Biochemist: Which surface of the target, an ABM domain-containing protein from Pseudomonadota, does this nanobody cover?

The target sequence is MWAVTRSIKFQNKLAKEAIINALKSRSKDMFQDGDMIIRAFTNVTENSIEIFHLFKNKEYVNKQRAGWTNQFWQDIREMGGTVSFTEGECEVEYSPRIDLKDFSKIE

The starting nanobody is QVQLQESGGGTVQPGGSLKLSCSAAPELFKRFKAMGWFRQAPGQEREFVAGIILRYDITYYADSVKGRFTISRDNAMNAVYLQMNSVKAEDTAVYYCAAAGRLGIYGVEESFDYWGQGTQVTVSS

Computed backbone of the complex, before any changes:
Amino acid sequence: MWAVTRSIKFQNKLAKEAIINALKSRSKDMFQDGDMIIRAFTNVTENSIEIFHLFKNKEYVNKQRAGWTNQFWQDIREMGGTVSFTEGECEVEYSPRIDLKDFSKIE
Amino acid sequence: QVQLQESGGGTVQPGGSLKLSCSAAPELFKRFKAMGWFRQAPGQEREFVAGIILRYDITYYADSVKGRFTISRDNAMNAVYLQMNSVKAEDTAVYYCAAAGRLGIYGVEESFDYWGQGTQVTVSS
Repeated sequence: MWAVTRSIKFQNKLAKEAIINALKSRSKDMFQDGDMIIRAFTNVTENSIEIFHLFKNKEYVNKQRAGWTNQFWQDIREMGGTVSFTEGECEVEYSPRIDLKDFSKIE
Repeated sequence: QVQLQESGGGTVQPGGSLKLSCSAAPELFKRFKAMGWFRQAPGQEREFVAGIILRYDITYYADSVKGRFTISRDNAMNAVYLQMNSVKAEDTAVYYCAAAGRLGIYGVEESFDYWGQGTQVTVSS
């Protein structure tokens, strides 16, 4: 598995809300194609976020970087935001008390 | 020499609907990266209403209109629209279309370089 984590600072709350909503509106296609397994949004400050992506493998990530996805992150910078990222091979562990289909119900 | 042409303004009852349009010449429209709507009521400062980032169809709204207004675009008509639903008396204003050939700070009037002349919307019984 391959993980990509992006750290984003926005110039205002309106930009943060708009970009998060846009990313969430595209989630169905990302999951449905089987390339994205997990996405998590961490609200770091009122104007910043950290986005964790888990992909099946690096090949999908490399194809998306060669396409329009890199332009999207550059456009955030043009709008006065900052974007950085880290990535690597990812080994996943999870609680034996959880069914991943019912993640919100942890006992 | 109006570069942006607004239309669709008029009188509407509270709770009603109205659709505003904004168009530009094709050569100008293809250079736009962002478009939006602002409004100004008598004695008030101009305020942001809604905007769109054209490359991605990313839409964003002032809190006062969220859930009631929708911005959209039509590339074949070189136009953007503001669908106004569930209108209130507070929505009475002159509505201005705005555009930019660059990306700027969301909801900030200074980020827009092109402006229409405005169209009046009046919400009254």

Structural biologist: A mostly helical one. It includes a hydrophobic patch with Leu14, Ala18, Trp68, Phe72 and Met79, and the acidic Glu17, Asp75 and Glu78. Nanobody numbering here is sequential along the chain. All the structures and binding outcomes are computed, and none is measured.

Biochemist: What does Gly107 to Leu, in the binder's CDR3, do to binding?

Structural biologist: It impairs predicted binding. The glycine only grazes target Leu14, and the leucine design has no reliable placement on the target. There may be little room here, or the loop may need glycine's flexibility.

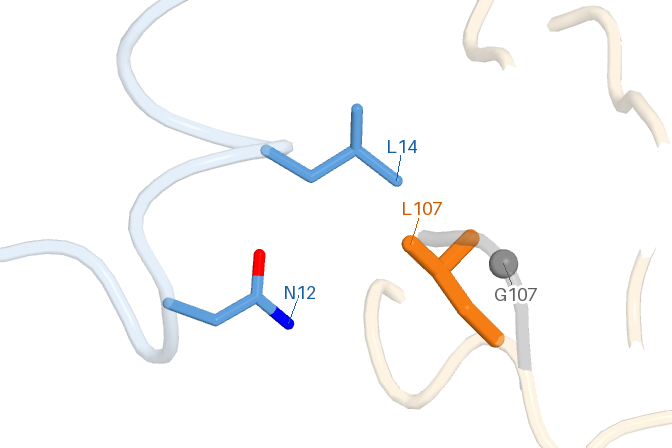
Gly107 to Leu near target Asn12 and Leu14, with the old side chain gray, the new one orange and target residues blue. These views use one predicted model apiece and draw its polar contacts as dashes; the discussion ignores those that don't recur across predictions.

Biochemist: Does Tyr56 to Gly with Leu103 to Lys retain, exceed or fall short of the binding of the parent sequence, our best so far?

Structural biologist: It falls far short in the prediction. Tyr56, in CDR2, lies against target Trp68, Phe72 and Asp75, hydrogen bonding to Asp75 and the Phe72 backbone. Leu103, in CDR3, rests on target Asp75, Glu78 and Met79. The design cannot be placed with confidence, and either lost hydrophobic side chain could be responsible.

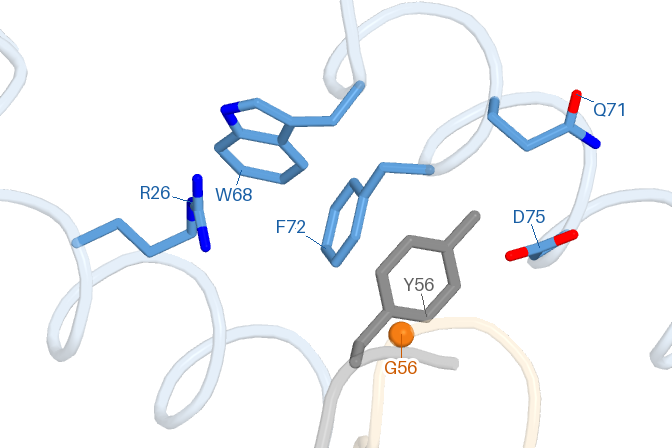
Tyr56 to Gly beside target Trp68, Phe72 and Asp75.

Biochemist: What is the expected outcome of Tyr60 to Leu with Leu103 to Asn?

Structural biologist: Likely impaired binding. Tyr60, in CDR2, covers target Leu14 and Ala18, while asparagine offers less nonpolar surface than leucine for target Met79. The new binding mode is uncertain, and the two effects cannot be separated.

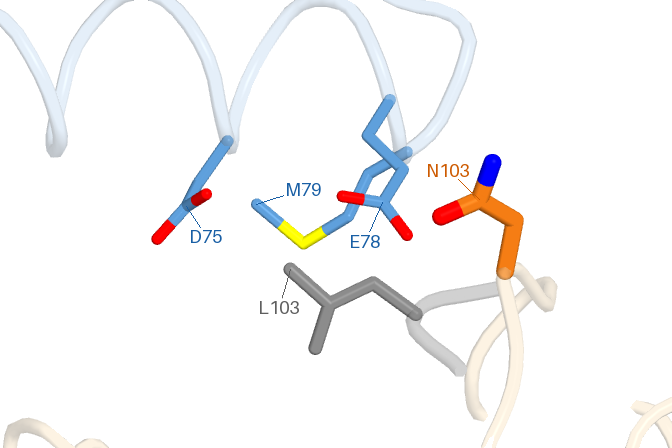
Leu103 to Asn, laid onto the parent's pose, near target Asp75, Glu78 and Met79.

Biochemist: What would you expect from Tyr56 to Leu?

Structural biologist: Roughly unchanged predicted binding, so the tyrosine stays. Leucine keeps the contact with target Phe72 and makes a backbone hydrogen bond with Arg26, but gives up Trp68, Asp75 and both original hydrogen bonds. Those bonds appear dispensable.

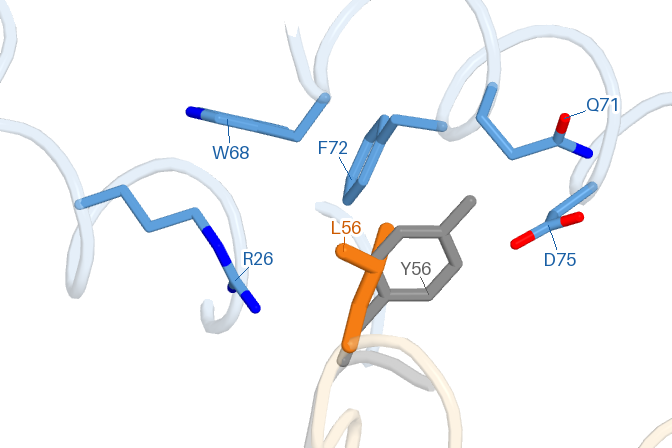
Tyr56 to Leu near target Arg26, Trp68 and Phe72.

Biochemist: Does Leu103 to His impair binding?

Structural biologist: No, predicted binding is left intact, though without a gain to carry forward. Histidine meets the same target residues, Asp75, Glu78 and Met79. This partly acidic site seems to tolerate a polar ring.

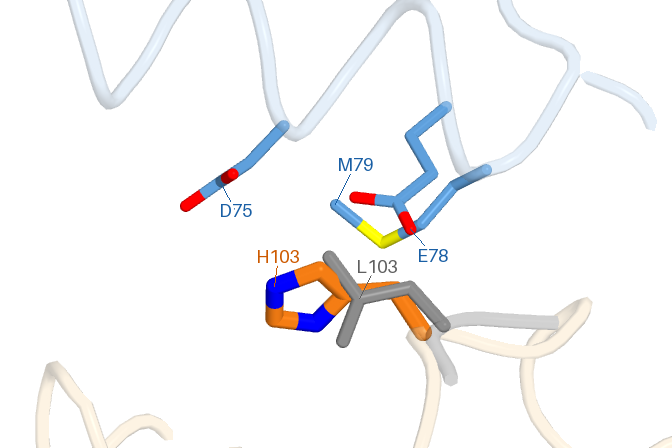
Leu103 to His against target Asp75, Glu78 and Met79.

Biochemist: Is Tyr60 to Met expected to enhance or reduce affinity?

Structural biologist: Neither, in the prediction, so Tyr60 remains. Methionine covers target Leu14 and Ala18 just as tyrosine does, suggesting that nonpolar coverage can be supplied without a ring.

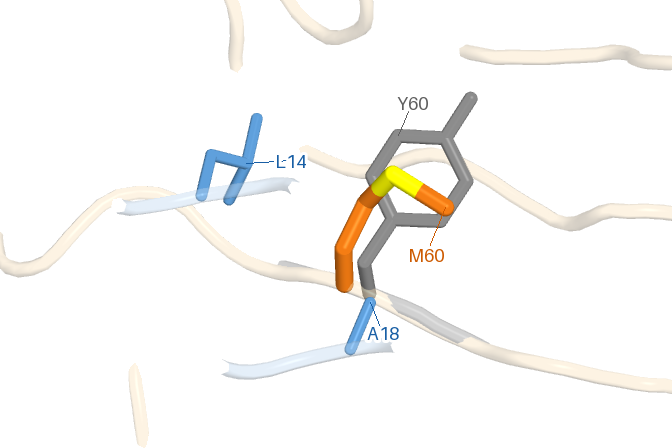
Tyr60 to Met against target Leu14 and Ala18.

Biochemist: Explain what Lys33 to Val with Ile58 to Asn does.

Structural biologist: It severely impairs predicted binding. Lys33, in CDR1, forms a salt bridge with target Glu78, and Ile58, in CDR2, sits on target Ala18 and Ala22. The edits remove a charge pair and put a polar amide at a hydrophobic spot. No dependable complex emerges, and either edit could account for that.

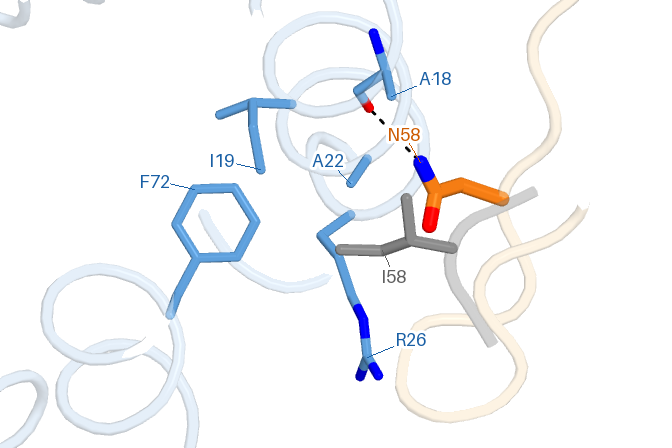
Ile58 to Asn near target Ala18, Ile19 and Ala22.

Biochemist: How does Arg102 to Ser compare with the parent sequence?

Structural biologist: It retains the predicted binding, and the parent sequence stands. Either side chain at this CDR3 position only brushes target Glu78, so the arginine's charge probably contributes little.

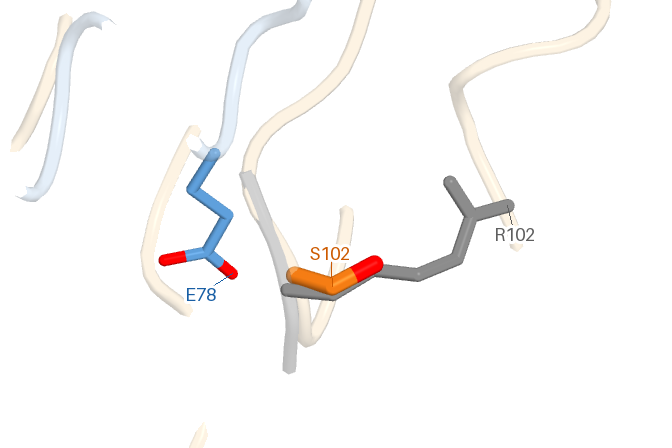
Arg102 to Ser near target Glu78.

Biochemist: Give me the expected outcome of Tyr56 to Phe.

Structural biologist: Likely improved binding, and this becomes the parent sequence. Without the hydroxyl, the hydrogen bonds to target Asp75 and Phe72 go, but the ring stays against Trp68 and Phe72 and also meets Gln71. Since leucine only matches tyrosine, I infer that this aromatic patch prefers a wholly nonpolar ring.

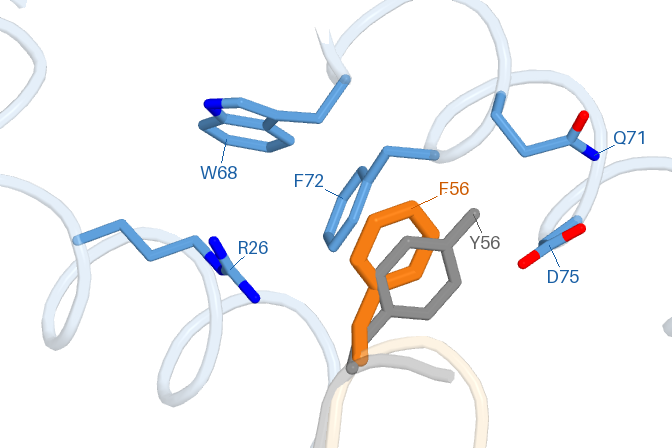
Tyr56 to Phe against target Trp68, Gln71 and Phe72.

Biochemist: What would you expect if we apply Arg55 to Leu?

Structural biologist: Much weaker predicted binding. Arg55, in CDR2, lies along target Gln71 and forms a salt bridge with Asp75. Leucine cannot pair with that carboxylate, and the design has no trustworthy placement. Unlike the charge on Arg102, this one appears important.

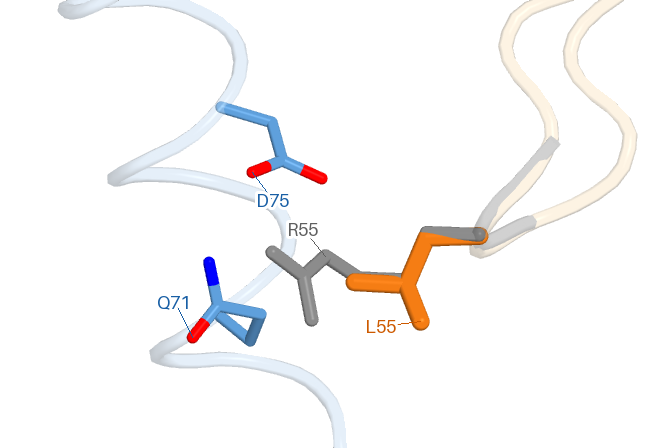
Arg55 to Leu near target Gln71 and Asp75.

Biochemist: Does Tyr60 to Arg with Gly107 to Arg impair binding?

Structural biologist: Yes, predicted binding is heavily impaired. Both binder positions lie by target Leu14, so two long, charged side chains arrive beside a hydrophobic residue. That mismatch is a plausible cause, but the arrangement of the complex is uncertain and neither edit is isolated.

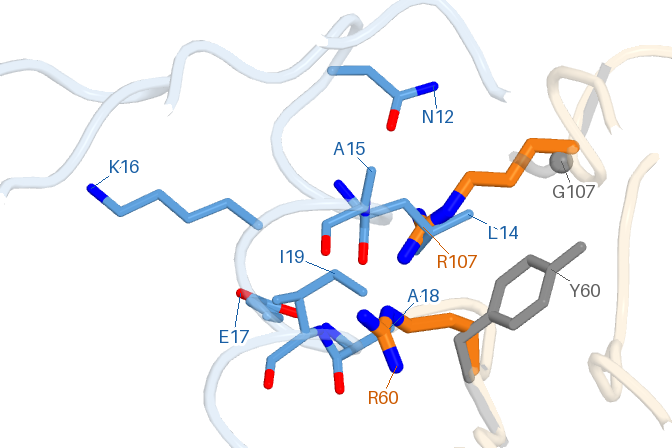
Tyr60 to Arg and Gly107 to Arg, laid onto the parent's pose, near target Leu14, Glu17 and Ala18.

Biochemist: Is Tyr60 to Leu with Gly104 to Arg enhancing or reducing?

Structural biologist: It is expected to reduce affinity. Leu60 still covers target Leu14 and Ala18, and Arg104, in CDR3, skims Met79 as the glycine does. Binder Phe56 gains target Asp75 and Ile58 gains Ile19, but binder Tyr106 loses Leu14. That loss may matter, though the contacts do not show which edit causes it.

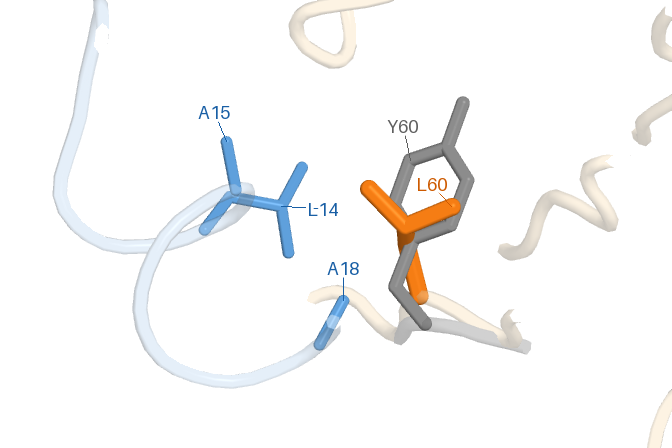
Tyr60 to Leu near target Leu14, Ala15 and Ala18.

Biochemist: What does Phe56 to Lys do?

Structural biologist: It sharply weakens predicted binding. The ring against target Trp68, Gln71 and Phe72 gives way to a flexible, charged chain, and the design no longer settles reliably on the target. Even with Asp75 nearby, this position seems to need hydrophobic bulk.

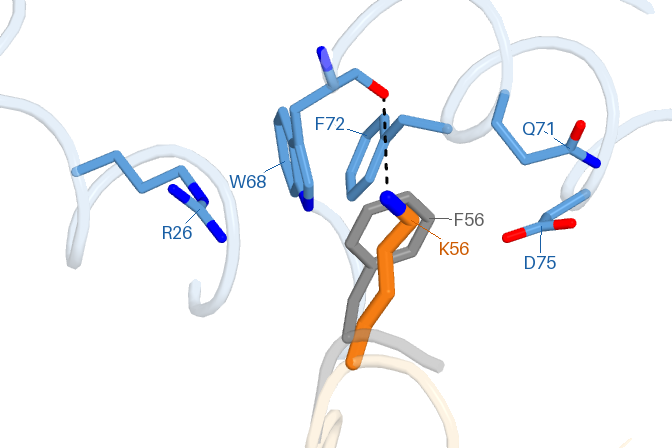
Phe56 to Lys near target Trp68, Phe72 and Asp75.

Biochemist: Does Phe32 to Leu with Ile53 to Val retain, exceed or fall short of the parent sequence's binding?

Structural biologist: It exceeds it in the prediction, and both edits are carried forward. Position 32, in CDR1, has no lasting target contact either way. In CDR2, the smaller Val53 gives up isoleucine's contact with target Met79, while binder Leu103 gains a backbone hydrogen bond with target Glu78. The loops may settle differently, but the contacts do not fully explain the gain or assign it to either edit.

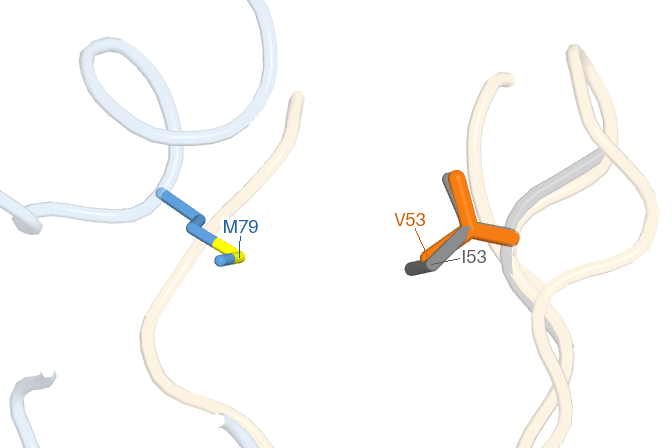
Ile53 to Val near target Met79.

Biochemist: What outcome is expected for Tyr106 to Met?

Structural biologist: Likely improved binding, giving a new parent sequence. At this CDR3 position, methionine keeps the backbone hydrogen bond with target Asn12 and the contacts with Leu14, Ala15, Ala18 and Met79. Binder Phe56 also picks up target Asp75, and Ile58 picks up Ile19. A slimmer, flexible side chain may let the whole interface fit more closely.

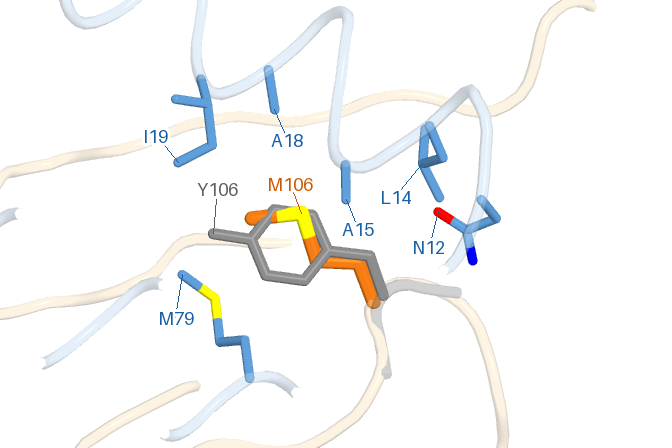
Tyr106 to Met among target Asn12, Leu14, Ala15, Ala18 and Met79.

Biochemist: What would you expect from Val53 to Ser with Leu103 to Phe?

Structural biologist: Weaker binding, probably. Ser53 loses valine's faint contact with target Met79. Phe103 still meets target Asp75, Glu78 and Met79, but the backbone hydrogen bond disappears. Binder Tyr60 gains target Ala15, yet Lys33 loses its salt bridge to Glu78, and Met106 loses Ala15 and Ala18. The larger ring may displace its neighbors, though the serine could also contribute.

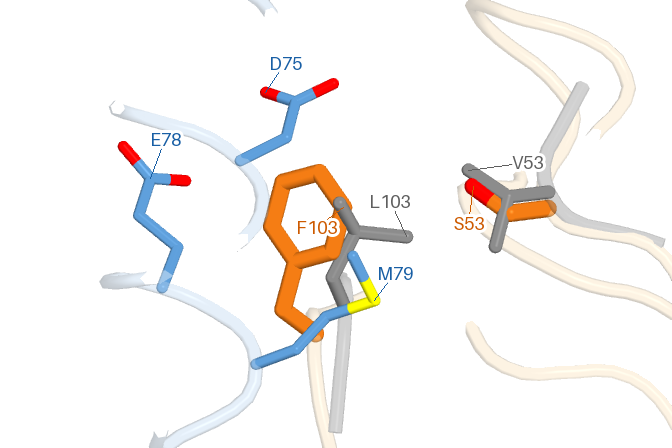
Leu103 to Phe and Val53 to Ser near target Asp75, Glu78 and Met79.

Biochemist: Does Lys33 to Glu impair binding?

Structural biologist: Yes, greatly, according to the prediction, which cannot position the binder with confidence. The edit replaces lysine's salt bridge partner role with a negative charge facing target Glu78, and the two carboxylates probably repel.

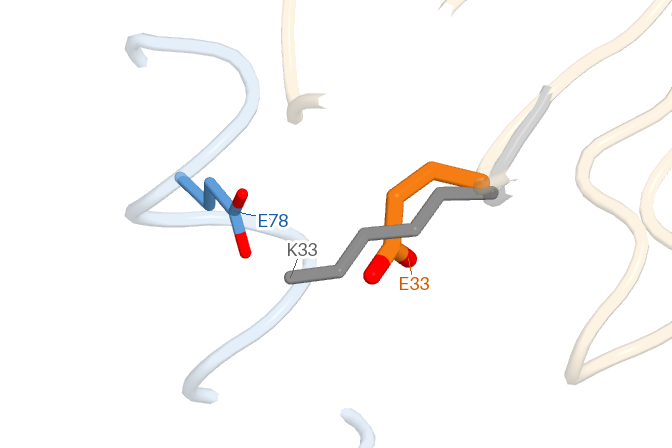
Lys33 to Glu, laid onto the parent's pose, near target Glu78.

Biochemist: Which design comes out best overall?

Structural biologist: The one carrying Phe32 to Leu, Ile53 to Val, Tyr56 to Phe and Tyr106 to Met. Its predicted binding is far better than that of the starting nanobody, and its modelled interface is confident.

Its sequence is QVQLQESGGGTVQPGGSLKLSCSAAPELFKRLKAMGWFRQAPGQEREFVAGIVLRFDITYYADSVKGRFTISRDNAMNAVYLQMNSVKAEDTAVYYCAAAGRLGIMGVEESFDYWGQGTQVTVSS

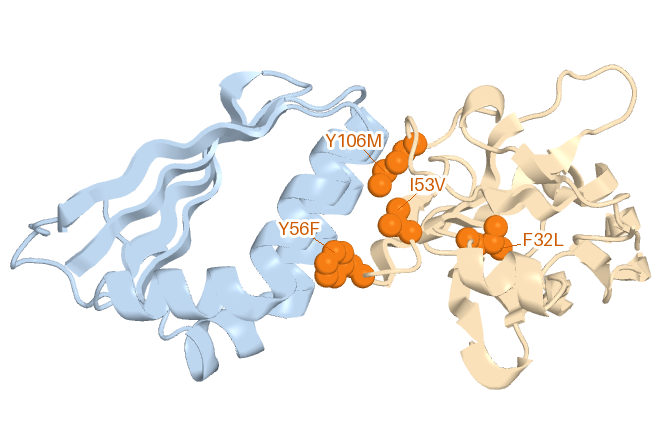
The whole final complex, with the target pale blue, the binder pale orange and side chains that differ from the start as orange spheres.

Biochemist: So what does this target want from a binder?

Structural biologist: The predictions favor hydrophobic coverage supported by well-placed positive charges. Binder Arg55 and Lys33 pair with target Asp75 and Glu78. Position 56 does best with phenylalanine against target Trp68 and Phe72, and position 106 with methionine across Leu14, Ala15, Ala18 and Met79. Ile58 covers target Ala18, Ile19 and Ala22. Tyrosine or methionine suits position 60, and leucine or histidine suits position 103. In the framework, Phe48 meets target Leu14 and Lys66 pairs with Glu17, though neither is varied here.

The predictions argue against removing the charge at binder position 55, reversing it at 33, putting lysine at 56 or adding bulk at Gly107. Designs that bring polar or charged side chains to positions 58 and 60 also fare badly, but only alongside other edits, so that warning is less certain.